# Side-chain substitutions in a minibinder against CheW

The binder covers a largely hydrophobic patch of the gammaproteobacterial chemotaxis protein CheW, formed by strands and a helix near the C-terminus and bordered by loops that carry charged residues. The 66-residue minibinder lays two helices across this surface.

Target sequence: MIMGMPKKSSPFELLLDIDQLYRSVGDNLPEQKVLQSKTWTGIGFQLDSHYFVIGIDHLEEIILEPSYTYIPIVKPWLKGVANMRGHLLPVMDLNKLFGMTSGTSRKQHRVMAVKSPDEGYVGFLVDAVYGMQHFSMDSILSTKTVDVPELLLPFVSGVYQGGQQNWLVFDAKSFMASSQFLAIGQ

Starting binder sequence: STLKEQAIEIFNSLGDEEIAELHRLDEKYLKDKDEETYRQIDIQIARIIALAFANQKVIRKIEENQ

All structures and binding effects described here are computational predictions that only experiments could confirm. Each step modifies the template, meaning the best design so far, and is compared with it.

## 1. K57→D

Binder K57, on helix 2, only grazes target D118 and E119. With aspartate in its place, predicted affinity decreases, and the template is unchanged. D57 makes no lasting contact, and its negative charge is probably unwelcome beside the two acidic target residues.

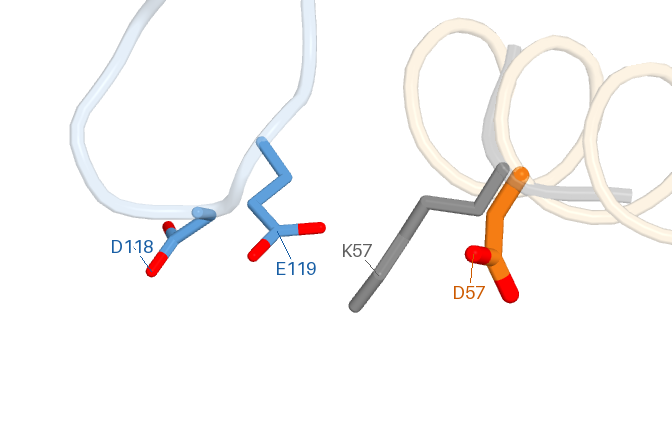
K57→D near target D118 and E119, with the old side chain in gray, the new one in orange and target residues in blue. Each close-up shows one of several predicted models, with close polar atoms joined by dashes; the description keeps to bonds found in a majority of the models.

## 2. A46→F and R60→H

On helix 2, A46 lightly contacts target I184, G185 and Q186, while R60 hydrogen-bonds to the backbone of target E119. The variant is predicted to bind far worse and is discarded. It has no reliable bound structure. Phenylalanine may crowd the target's C-terminus and histidine may fall short of the backbone, but the two effects cannot be separated.

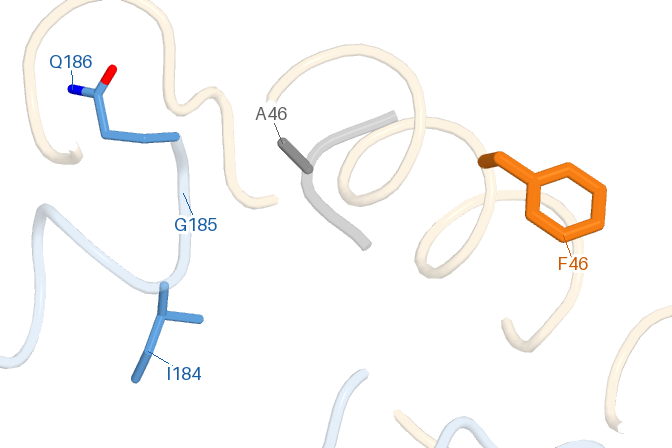
A46→F beside target I184, G185 and Q186, with the variant superimposed on the template's pose.

## 3. D26→S and A46→G

D26, on helix 1, hydrogen-bonds to target Y70 and rests against I73; binder A46 skims the target's C-terminus. Predicted affinity rises, and both substitutions enter the template.

S26 contacts target P72, and G46 stays close to target I184 and G185. Binder I19, L22 and H23 stop packing against target Y70, with I19 now meeting target T69 and L22 meeting target I71 and P72. Smaller side chains may let the helices settle differently, although neither substitution can be credited alone.

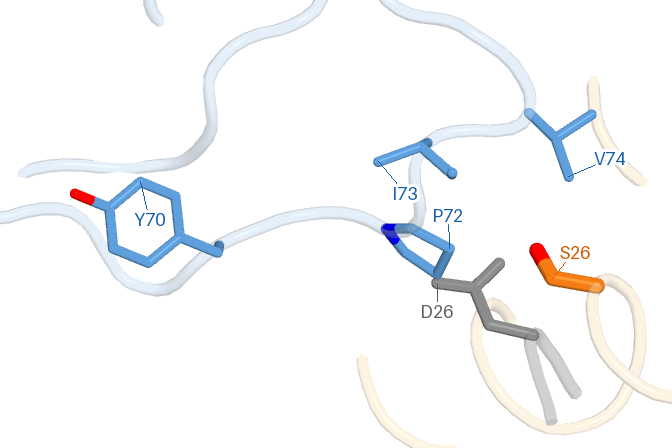
D26→S with target Y70, P72, I73 and V74.

## 4. I49→F

I49, in the middle of helix 2, lies against target P90 and I184. The modelled interaction gets much stronger, and F49 is carried forward. The ring keeps both contacts and also reaches target L78 and V122, while binder Y29 and L30 gain contact with target V74. Phenylalanine probably fills a hydrophobic hollow that isoleucine only partly occupies.

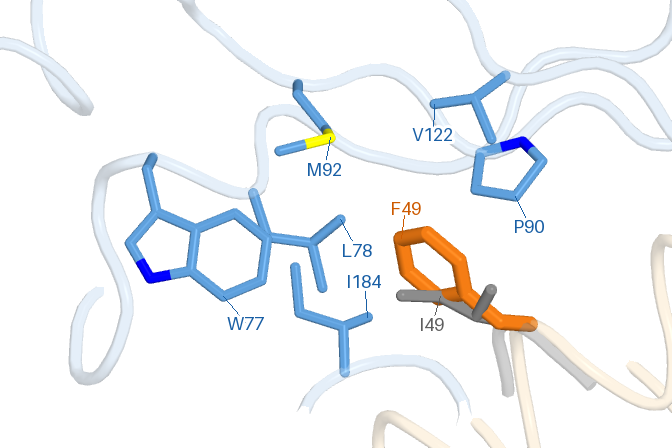
I49→F among target W77, L78, P90, M92, V122 and I184.

## 5. F53→S and N55→E

On helix 2, F53 covers target D118, G120 and V122. Binder N55 hydrogen-bonds to the backbone of target G86 and L88 and leans on H87 and L88. Predicted binding is weaker, so neither substitution is kept.

S53 forms a hydrogen bond to target D118. E55 retains the contact with target H87 and the L88 backbone bond, but loses the G86 bond and L88 packing. Reduced nonpolar contact or an added charge near backbone carbonyls could be responsible.

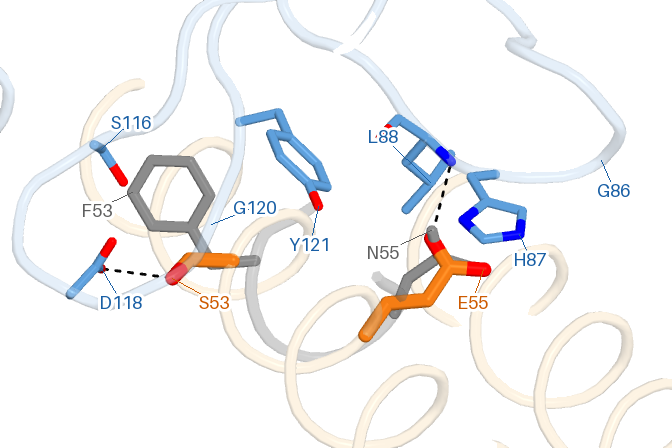
N55→E and F53→S with target G86, H87, L88, D118, G120 and Y121.

## 6. R60→L

R60, late in helix 2, hydrogen-bonds to target Y121 and the backbone of target E119. Predicted affinity falls with leucine, and the template keeps arginine. L60 merely brushes target H87. Its shorter, nonpolar side chain can form neither bond, which likely explains the loss.

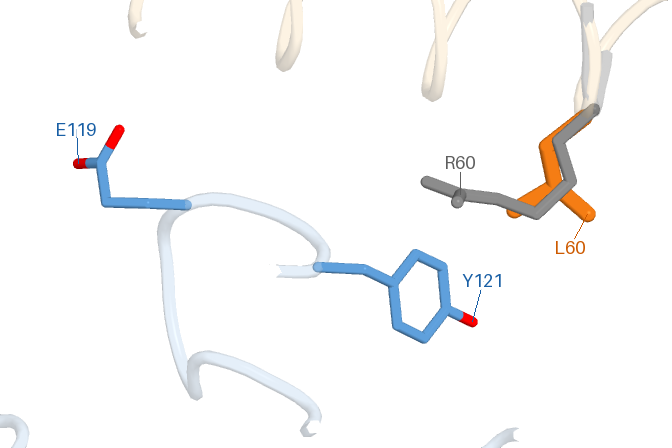
R60→L with target E119 and Y121.

## 7. N55→Q

Binder N55 sits against target H87 and L88, bonded to the backbone at G86 and L88. Glutamine leaves predicted affinity about the same and is not adopted. Q55 preserves the packing and the bond to target L88, while the target G86 backbone now bonds to binder N12. A longer amide appears able to do much the same job.

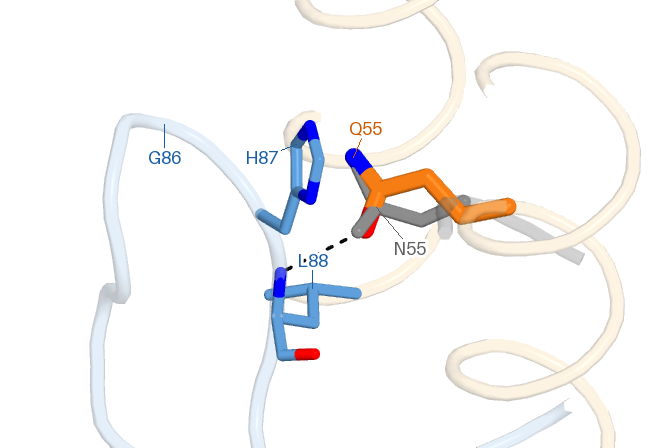
N55→Q with target G86, H87 and L88.

## 8. N55→V

Valine now replaces the same asparagine, which bonds to the backbone of target G86 and L88. Predicted affinity decreases sharply, and N55 stays. V55 has only a glancing contact with target G86. Set beside the glutamine result, this suggests that the site needs a polar side chain able to reach and hydrogen-bond to the exposed target backbone.

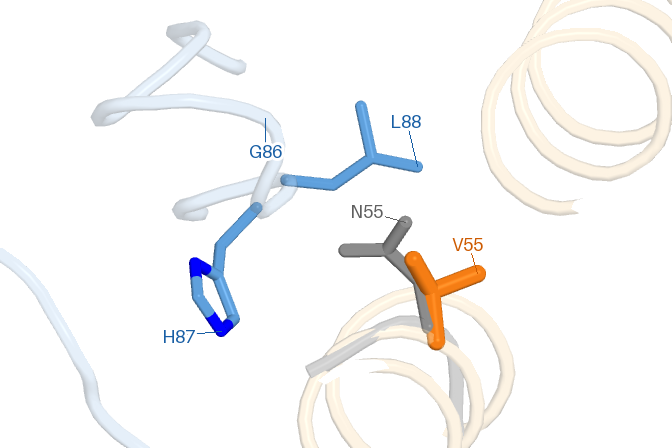
N55→V with target G86, H87 and L88.

## 9. I8→M and A52→N

I8, on helix 1, touches target G86, and A52, on helix 2, nestles against target L88 and P90. The modelled interaction gets much weaker, and the pair is dropped.

M8 still touches target G86. N52 keeps target P90 and bonds to the Y121 backbone, but loses L88. A larger, polar group may fit poorly in this close nonpolar contact, although the methionine could also contribute.

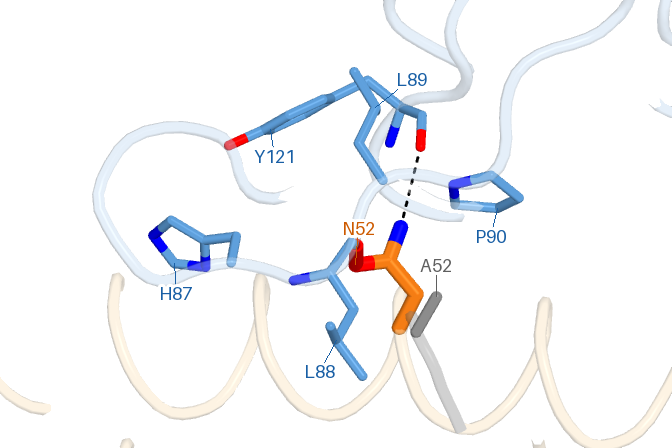
A52→N with target H87, L88, L89, P90 and Y121.

## 10. D42→I and F53→V

On helix 2, D42 forms a salt bridge with target K75, and F53 lies over target D118, G120 and V122. Predicted binding is far weaker, leaving the template as it is. The variant cannot be placed on the target with confidence. Isoleucine cannot form the salt bridge, valine has less reach than phenylalanine, and both are β-branched, which may destabilize the helix. Their separate contributions are unknown.

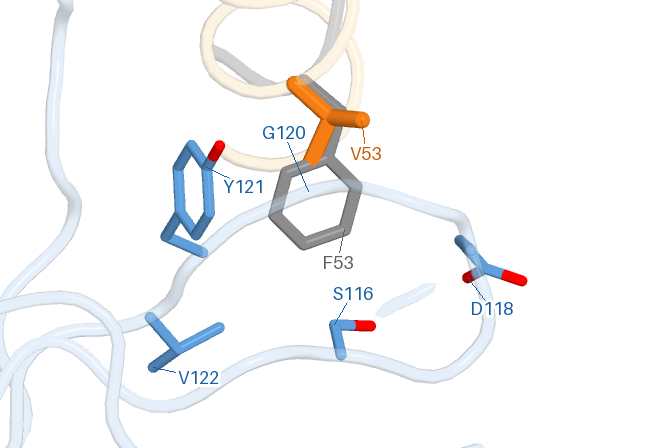
F53→V near target D118, G120, Y121 and V122, with the variant overlaid on the template's pose.

## 11. G15→L

G15, on helix 1, has no consistent contact with the target. With leucine here, predicted affinity increases, and L15 joins the template. The new side chain meets target V81 and L88, probably burying hydrophobic surface that glycine cannot reach. Elsewhere, binder E63 gains a hydrogen bond to target H87, while a few helix 1 contacts disappear, including that of I19 with target V81.

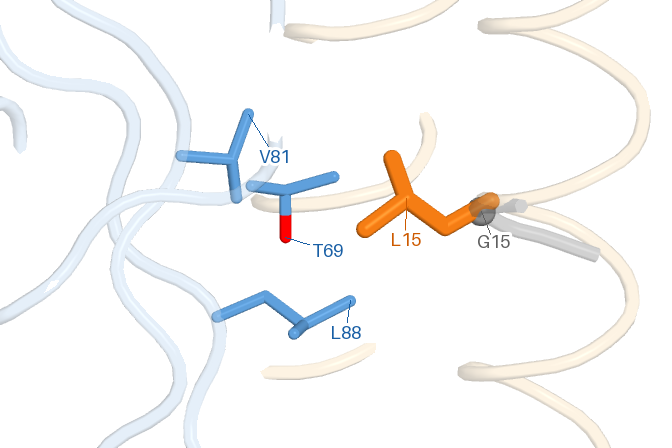
G15→L with target T69, V81 and L88.

## 12. L22→F and E63→R

L22, on helix 1, rests on target I71 and P72, and E63, near the end of helix 2, hydrogen-bonds to target H87. This variant is predicted to bind worse and is set aside. R63 still bonds to target H87, whereas F22 exchanges the leucine's contacts for target Y70. The ring may suit this loop less well, but the charge reversal cannot be excluded as a cause.

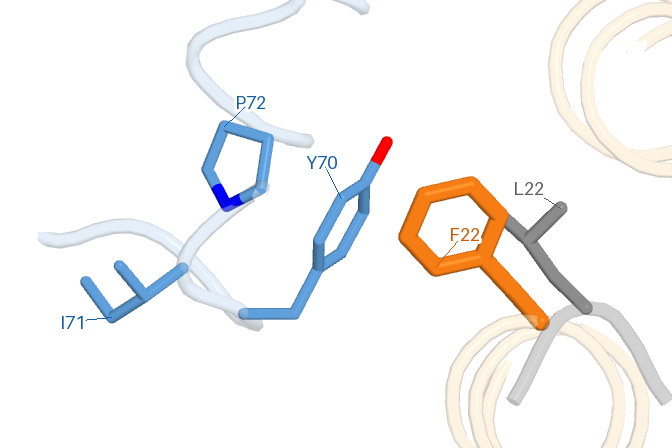
L22→F with target Y70, I71 and P72.

## 13. F53→L

In the current template, F53 contacts target G120, Y121 and V122. Predicted binding is essentially unchanged, and phenylalanine is retained. L53 lies against target D118 instead. An aromatic ring therefore seems dispensable here, at least when another sizeable, helix-friendly hydrophobic residue replaces it.

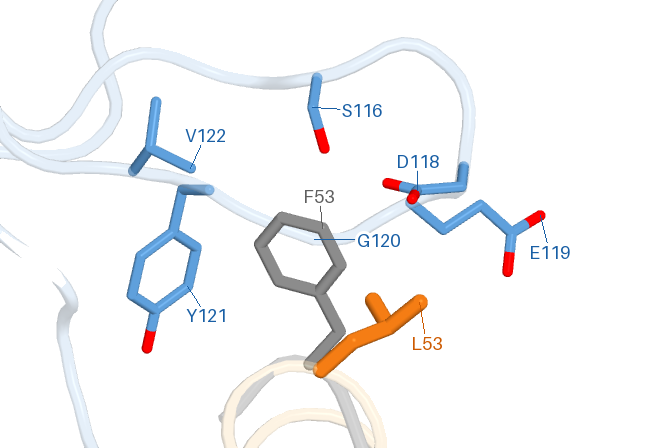
F53→L with target S116 and D118 through V122.

## 14. F11→I

F11, on helix 1, makes only marginal contact with target L88. Predicted affinity falls steeply, so F11 remains. I11 has no stable target contact, and binder I8, N12 and L15 lose their contacts with target G86, N83 and V81, respectively, while new ones appear further along the helix. Direct contacts at position 11 do not explain so large an effect; the ring may support the binder's fold and hold helix 1 in place.

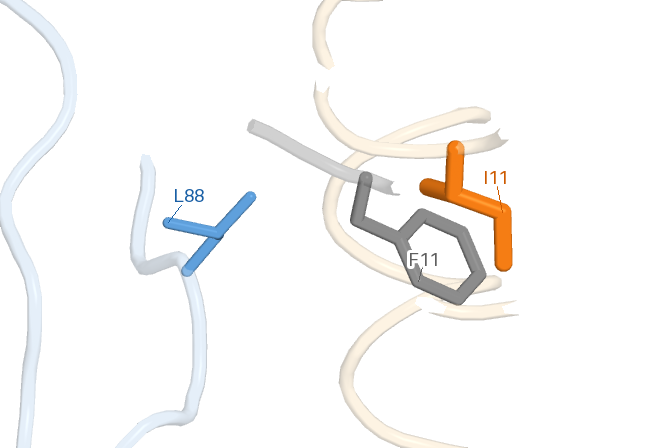
F11→I with target L88.

## 15. N12→S

N12, on helix 1, hydrogen-bonds to target N83. The modelled interaction is about as strong with serine, and the template keeps asparagine. S12 makes no persistent target contact, suggesting that this hydrogen bond contributes little, perhaps because water can replace it.

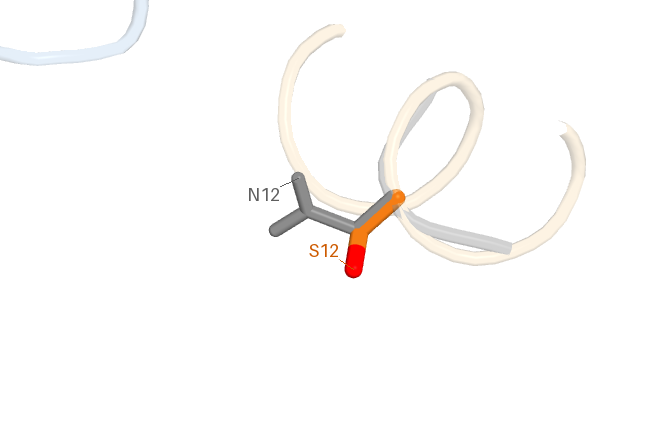
N12→S, with the template superimposed on the variant's pose and no target residue near enough to be drawn.

## 16. F49→W

Binder F49 sits among target L78, P90, M92, V122 and I184. Predicted affinity decreases with tryptophan, which is not kept. W49 retains these partners and adds target F181 and G185, but the backbone hydrogen bond between binder G46 and target I184 is lost. The larger ring may overfill the hollow and displace the neighbouring backbone.

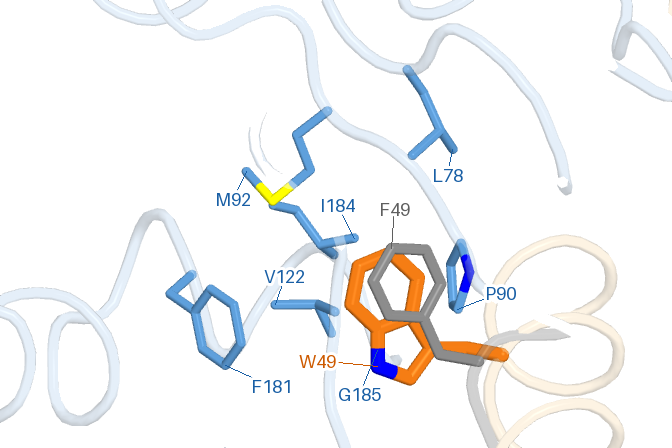
F49→W among target L78, P90, M92, V122, F181, I184 and G185.

## The resulting design

The best design is the template from step 11, which carries G15→L, D26→S, A46→G and I49→F. It is predicted to bind far better than the starting design, and its interface is modelled with confidence.

Final binder sequence: STLKEQAIEIFNSLLDEEIAELHRLSEKYLKDKDEETYRQIDIQIGRIFALAFANQKVIRKIEENQ

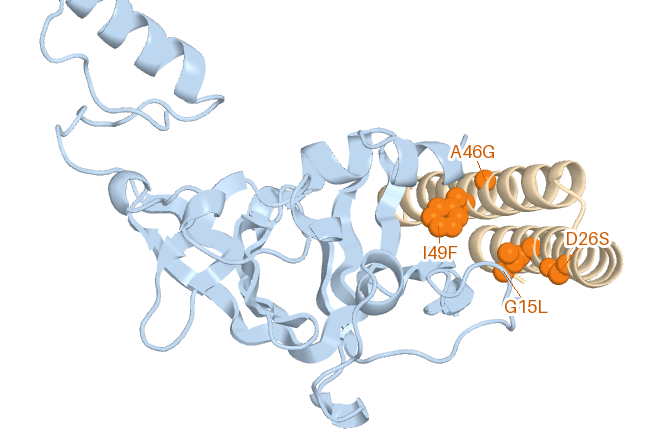
The final complex, with the target in pale blue, the binder in pale orange and side chains that differ from the start as orange spheres.

## What CheW wants from a binder

The predictions favor hydrophobic side chains sized to their sites. Binder position 49 does best with phenylalanine, rather than isoleucine or tryptophan, against target L78, P90, M92, V122 and I184. Leucine at binder position 15 covers target V81 and L88, and position 53 accepts phenylalanine or leucine. Binder F11 is worth keeping despite its minimal target contact. Small residues at binder positions 26, 46 and 52 also appear favored, although that evidence comes from paired substitutions.

Around this core, the predictions favor an amide at binder position 55 to bond with the target backbone at L88. They also favor binder K57 and R60 near the acidic target loop at D118 and E119, although the R60 bonds do not persist in the final model. Binder D42 pairs with target K75 but is never tested alone, while the bond made by binder N12 appears optional. The changes to avoid are an acid at binder position 57, nonpolar replacements at 55 or 60, isoleucine at 11 and excess bulk at 49.